# Mutating a minibinder against TsaE

The binder covered a largely hydrophobic surface of alphaproteobacterial TsaE, a tRNA threonylcarbamoyladenosine biosynthesis protein, where a helix rich in alanine and leucine lies beside several strands and ends in a charged loop. All structures here, and all judgments of stronger, weaker or unchanged binding, were computed rather than measured.

The target: MVFLPDDAATAQLGAALAALLRRGDLVVLEGDLGAGKTALARAIIRTLMGDPRMDVPSPSFALVQPYEGKGLSVIHADLYRLAAAGDVSELGLLDDPDAIVIVEWAERSPEIEAEASVRVELSVPHSGEGREASVTFGDERSLEKPNG

The starting 71-residue binder: QSLSELRAEFLEILIAILDAEAEGKKFTFSKFGKSKDEILEMIDRLIKDDKKYDSRKEAFRRFKADLEAQQ

Here is the predicted structure of the unmutated complex.
């Protein structure tokens, strides 16, 4: 559990996560509306792209926003509006096995949830001040499951 | 120790390294119940366990060099 007293702390968490991410990671950002998911996604992407002022808009309307730079492919998705936009498979989020994929509102898709290699749960502490983050790293994508 | 466990354990250490860097302060090794050598070894494992060529290994090499130079 990491306490985030202000936006600078969120940026430092984003920088630390970016350094620990590897190509092929699927990052799911979870938490209620206003818990800081987009701010954290922005910090991660700015660090990965090496541009601390890069415009990282919320992809809630476009659903998917790709980024290319520093030898990386990054995909930022927001599934909040998924029911209005169609099936998650049509978004192609997992098509490039070397892309880093960052998904907000991943609970809208059991398929994406099952494939997460990094999970970040954001919440507002009981005091109402700041944010809390719980980060879980999973193993690399496991071997395919045989039909049983 | 799996890579996922190593990444989880190092996350808070890395946040503290970045905070110290931003403030121009020395990183405090004992804050985490670890020696300087233990933390340097964790960094080496993160560099070594990356199975793909990744420009972010350069960030870990820089962190290691900075900590090694610290008195």
């Amino acid at each position: 559990m990491v306490f985030l007293p202000d936006d600078a702390a969120t940026a430092q968490l984003g920088a630390a996560l970016a350094a620990l991410l590897r190509r092929g990671d699927l990052v799911v950002l979870e938490g209620d509306l206003g818990a800081g998911k987009t701010a954290l996604a922005r910090a991660i992407i700015r660090t990965l792209m090496g541009d601390p002022r890069m415009d990282v808009p919320s992809p809630s309307f476009a659903l998917v926003q790709p980024y290319e730079g520093k030898g990386l492919s990054v995909i930022h998705a927001d599934l909040y509006r998924l029911a209005a936009a169609g099936d998650v498979s049509e978004l192609g989020l997992l098509d490039d096995p070397d892309a880093i994929v960052i998904v907000e509102w991943a609970e809208r898709s059991p398929e994406i949830e099952a494939e997460a290699s990094v999970r970040v749960e954001l919440s507002v502490p009981h005091s109402g001040e700041g944010r809390e983050a719980s980060v879980t790293f999973g193993d690399e994508r496991s071997l395919e499951k045989p039909n049983g | 120790q799996s890579l996922s466990e190593l990444r989880a354990e190092f996350l808070e250490i890395l946040i503290a390294i970045l905070d110290a860097e931003a403030e121009g302060k020395k990183f405090t090794f004992s804050k985490f119940g670890k020696s300087k050598d233990e933390i340097l070894e964790m960094i080496d494992r993160l560099i070594k366990d990356d199975k793909k060529y990744d420009s972010r290994k350069e960030a870990f090499r820089r962190f290691k060099a900075d900590l090694e130079a610290q008195q």

From binder helix 1, Leu11 and Leu14 lay against target Ala16 and Leu20, while Arg7 formed a salt bridge with target Asp25. Binder helix 3 and the preceding loop met the target around Ala19 to Arg23. Each round mutated the template, meaning the best design so far, and was compared with it.

Round 1. Leu46His with Lys51Arg likely made a far poorer binder than the template. Leu46, in helix 2, had touched target Leu20, while Lys51, in the loop, had no steady partner. The variant could not be placed reliably, perhaps because a polar histidine disturbed hydrophobic packing in or around the binder.

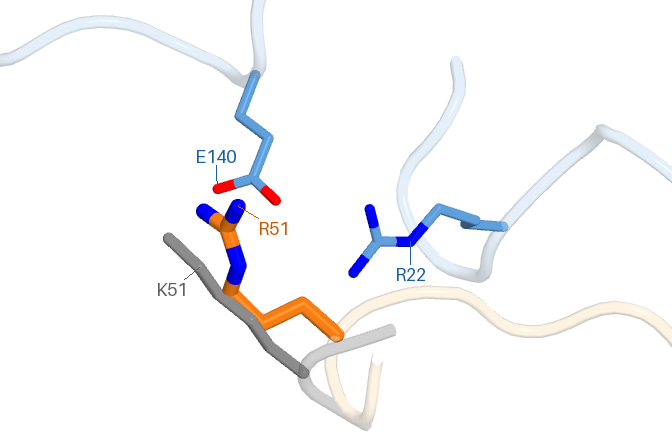
Lys51Arg overlaid on the template's pose near target Arg22 and Glu140, with the old side chain gray, the new one orange and target residues blue. These views use one predicted model apiece and draw its polar contacts as dashes; the text goes by what most predictions agree on, which may be fewer bonds.

Round 2. Per the model, Leu14Lys with Asp19Gly probably lowered affinity sharply. In helix 1, Leu14 had covered target Ala16 and Leu20, and Asp19 had hydrogen-bonded to target Gln12. No convincing complex emerged. A charge on that greasy patch or a helix-loosening glycine could each have been responsible.

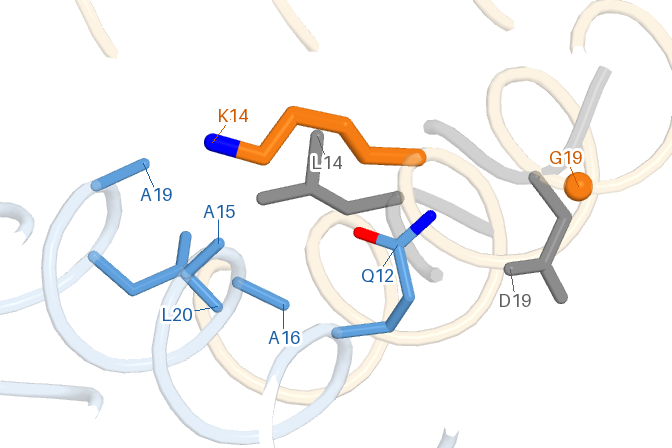
Leu14Lys and Asp19Gly overlaid on the template's pose beside target Gln12, Ala16 and Leu20.

Round 3. Ser2Phe, Leu46Ala and Asp54Glu together were expected to weaken binding greatly. Ser2 and Asp54 had only grazed the target, whereas Leu46 had rested on its Leu20. The new binding mode was uncertain. A second loss involving Leu46 hinted that its bulk mattered, though neither round isolated it.

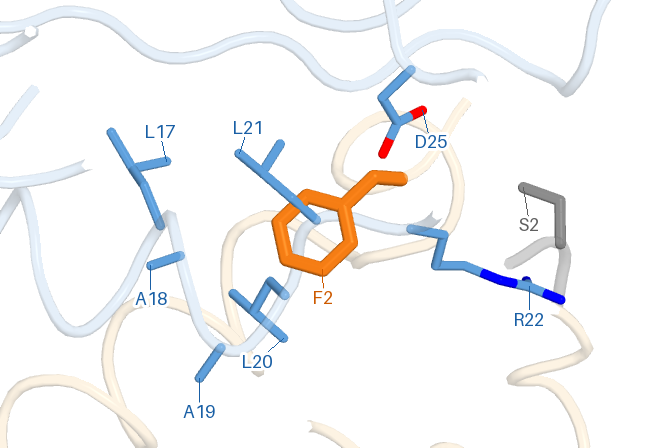
Ser2Phe overlaid on the template's pose, with target Leu20, Arg22 and Asp25.

Round 4. The binder carrying Phe10Leu and Asp19Arg was predicted to grip the target far more tightly, and became the template. Leu10 settled against target Leu20, which the phenylalanine had merely brushed. Position 19 traded its hydrogen bond to target Gln12 for one to the backbone of target Phe3, plausibly through arginine's longer reach. The binder's N-terminus also gained backbone hydrogen bonds with target Arg141 and Leu143, while Ser4 lost its bond to target Asp139 and Leu46 left target Leu20. Neither mutation could be credited alone.

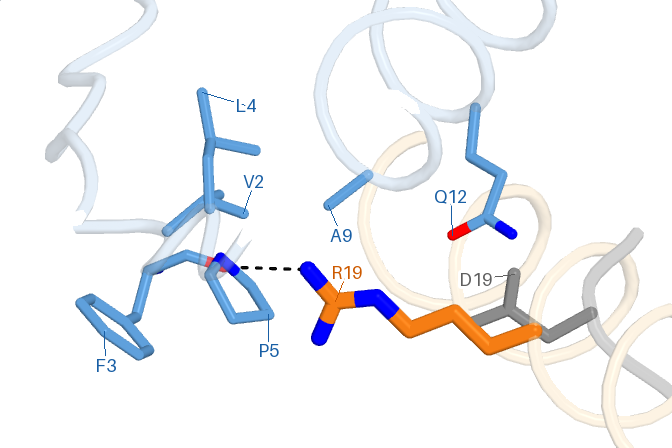
Asp19Arg with target Val2, Phe3 and Gln12.

Round 5. Relative to the template, Ala59Leu with Phe60Leu strengthened the modelled association, and both were carried forward. In helix 3, Ala59 had touched only target Ala19, but leucine also reached target Ala18 and Thr47. Leu60 kept target Ala19 and gave up Leu20. Target Arg23 gained a salt bridge with binder Asp54 and contact with binder Lys52. The paired leucines may have fitted this alanine-rich surface more evenly.

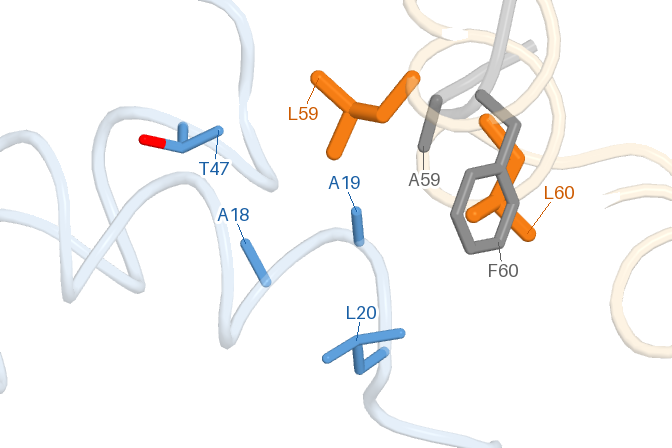
Ala59Leu and Phe60Leu with target Ala18, Ala19, Leu20 and Thr47.

Round 6. Scoring Leu11Ile with Arg56Ser suggested essentially unchanged binding, so the template stayed. Ile11 occupied the same hydrophobic patch, exchanging target Val135 for Leu13. Arg56 had hydrogen-bonded to the target backbone at Leu21, and serine did so at Ala19. Binder Asp54 lost its salt bridge, but a new backbone bond between binder Lys51 and target Arg23 may have compensated.

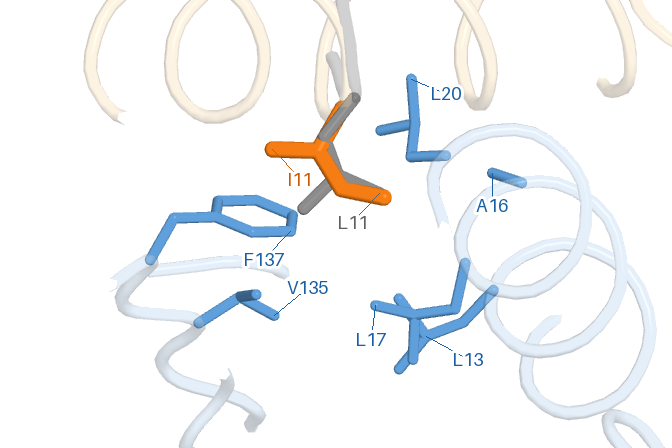
Leu11Ile among target Leu13, Leu17, Leu20, Val135 and Phe137.

Round 7. Lys52Phe with Tyr53Pro likely gave a poorer binder. Position 52 moved from target Arg23 to Leu20, Leu21 and Arg22, and Pro53 met target Arg23 and Leu72, where tyrosine had only skimmed Gly71. The added packing was perhaps outweighed as binder Asp54 lost its salt bridge and binder Lys51 approached the like charge of target Arg22.

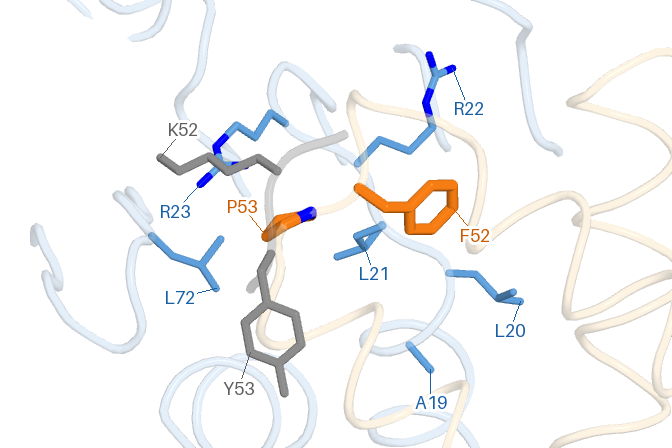
Lys52Phe and Tyr53Pro near target Arg22, Arg23 and Leu72, with the template overlaid on the variant's pose.

Round 8. According to the model, Arg7Tyr with Lys52Phe probably cut affinity severely. Arg7 had paired with target Asp25, hydrogen-bonded to the backbone of target Leu20 and lain along target Phe137, while Lys52 had touched target Arg23. The variant found no dependable placement. Tyrosine cannot supply that salt bridge, making it the likelier culprit, although Lys52Phe had also featured in the previous loss.

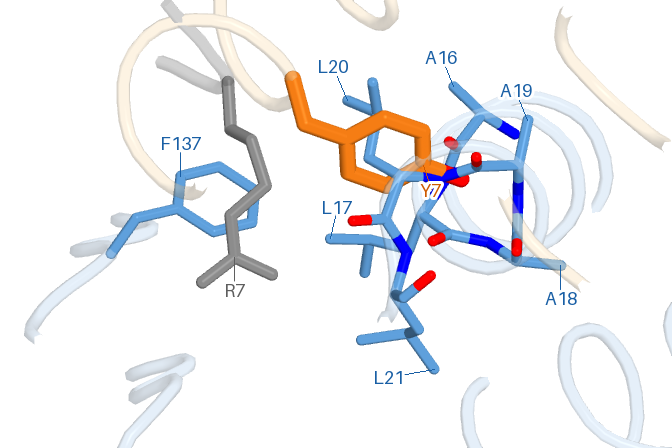
Arg7Tyr overlaid on the template's pose near target Leu20 and Phe137.

Round 9. Ser55Thr with Arg56Ser was expected to leave binding about as it was, and was not kept. Thr55 retained the hydrogen bond to the backbone of target Leu48. Ser56 preserved arginine's bond to target Leu21 and added one to Ala18. Small hydroxyl groups seemed adequate for these backbone sites, although binder Asp54 again lost its salt bridge.

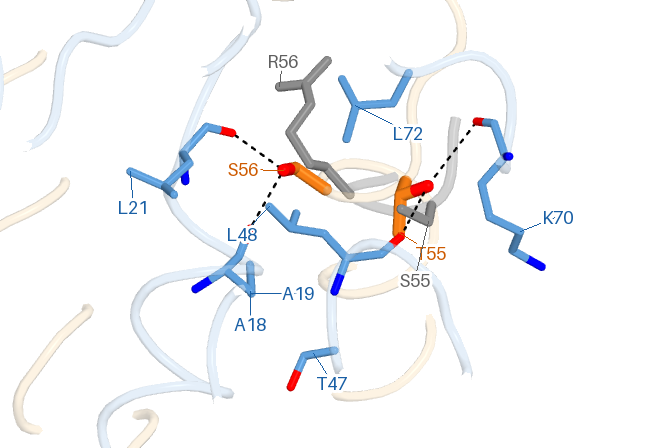
Ser55Thr and Arg56Ser with target Ala18, Leu21, Leu48 and Lys70.

Round 10. The version with Asp54Ser and Leu59Val was predicted to hold the target less tightly. Ser54 still touched target Leu72 but had no charge to pair with target Arg23. The shorter Val59 kept target Ala19 and Thr47 but no longer reached Ala18. Either loss could explain the decline.

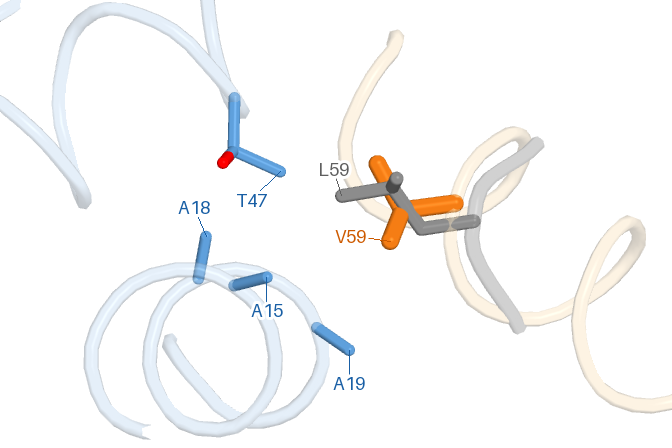
Leu59Val with target Ala18, Ala19 and Thr47.

Round 11. Compared with the template, Ile15Tyr with Ala22Asn greatly weakened the computed association. Ile15 had sat against target Val2 and Leu13, and Ala22 had just reached target Gln12. Neither replacement made steady contact, the binder shifted, and its Arg19 lost the bond to target Phe3. Tyrosine may have been too bulky for the space isoleucine had filled.

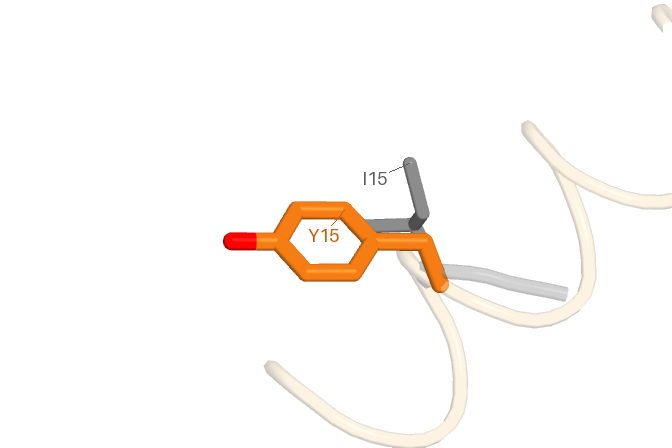
Ile15Tyr with the template overlaid on the variant's pose and no target residue near enough to draw.

Round 12. Scoring Leu14Lys with Arg19Lys pointed to much poorer binding. Leu14 had covered target Ala16 and Leu20, and Arg19 had bonded to target Phe3, but the variant gave no trustworthy complex. Leu14Lys had now fared badly alongside two different mutations, suggesting that this patch rejected charge, though position 19 changed both times.

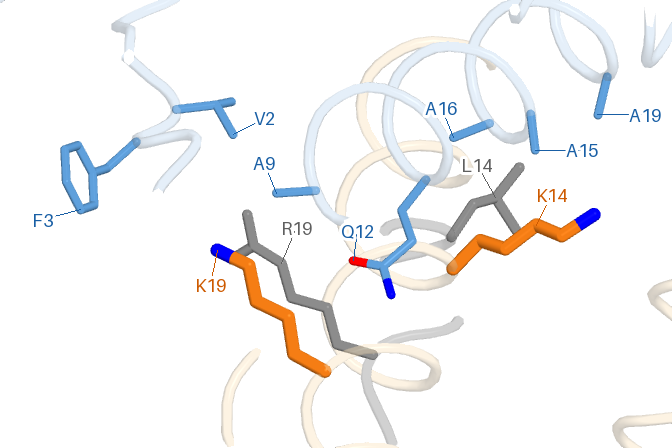
Leu14Lys and Arg19Lys overlaid on the template's pose near target Phe3, Gln12 and Ala16.

Round 13. Asp37Glu, Tyr53Pro and Arg56Ser together likely made a better binder, which became the template. Position 37 had no steady target contact before or after. Pro53 nestled against target Arg22 and Leu72, while Ser56 bonded to the backbone of target Ala18 and removed a positive charge from beside target Arg23. Binder Lys51 and Lys52 gained hydrogen bonds to the target backbone, although the Asp54 salt bridge went, as did Leu14's contact with target Ala16. Neither proline nor serine had brought a gain in earlier pairings, so the benefit may have depended on the combination.

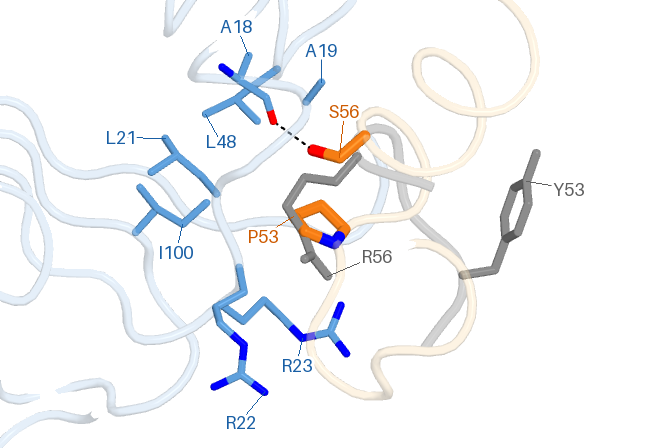
Tyr53Pro and Arg56Ser with target Ala18, Ala19, Arg22 and Arg23.

Round 14. Per the model, Leu3Ile with Ser55Tyr probably did little to affinity, and the template stood. Ile3 nearly lost leucine's contact with target Arg22. Tyr55 gave up the hydrogen bond to target Leu48 and leaned on target Gly50 and Lys70 instead, apparently an even trade overall.

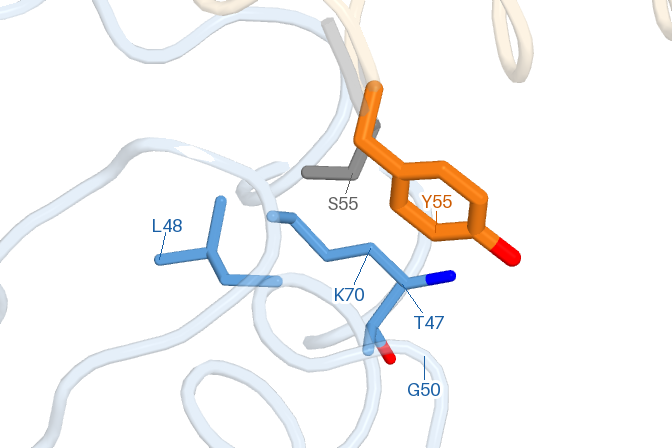
Ser55Tyr with target Leu48, Gly50 and Lys70.

Round 15. Ser4Ala, Arg19Phe and Ser55Val were expected to leave binding roughly unchanged, and were not adopted. Ala4 still touched target Phe137, and Val55 still touched target Leu48, though without a hydrogen bond. Phe19 replaced the bond to target Phe3 with packing against target Val2, Ala9 and Gln12. Nonpolar contact seemed able to stand in for these hydrogen bonds.

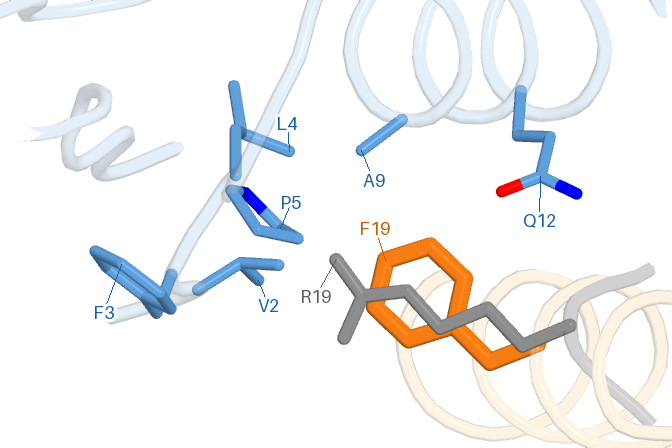
Arg19Phe with target Val2, Ala9 and Gln12.

Round 16. The form bearing Asp49Asn and Leu60His was predicted to grip far less tightly. Asp49 had made a salt bridge with target Arg22, and Leu60 had covered target Ala19. The variant's position could not be established. Neutralizing the aspartate and setting a polar ring against a methyl group were both plausible causes.

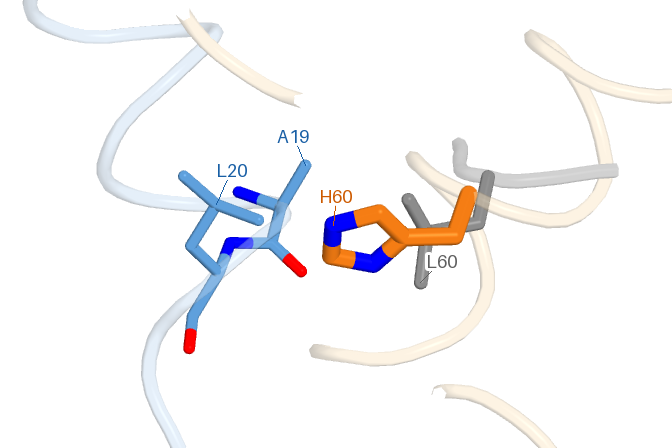
Leu60His overlaid on the template's pose beside target Ala19 and Leu20.

The best design came from round 13 and carried Phe10Leu, Asp19Arg, Asp37Glu, Tyr53Pro, Arg56Ser, Ala59Leu and Phe60Leu. It was predicted to bind far better than the start, with a confidently modelled interface.

Its sequence: QSLSELRAELLEILIAILRAEAEGKKFTFSKFGKSKEEILEMIDRLIKDDKKPDSSKELLRRFKADLEAQQ

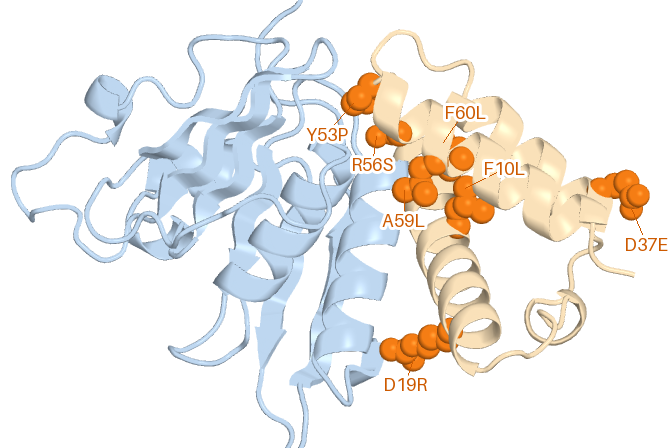
The final complex, with the target pale blue, the binder pale orange and side chains that differ from the start as orange spheres.

The predictions favored an aliphatic face on binder helix 1, with Leu10, Leu11 and Leu14 around target Leu20 and Ile15 against target Val2 and Leu13, plus leucines at binder positions 59 and 60 over target Ala19. Complementary charges bordered this core, binder Arg7 meeting target Asp25 and binder Asp49 meeting target Arg22. Binder Pro53 and Ser56 were favored in combination, with the adjoining loop hydrogen-bonded to the target backbone. Binder positions 3, 4 and 55 tolerated change, and position 19 accepted arginine or phenylalanine. Since mutations always came in groups, the things to avoid remained inferences: charge at binder position 14, a bulky ring at 15, histidine at 60, small or polar replacements for Leu46, and removal of the charge at 7 or 49.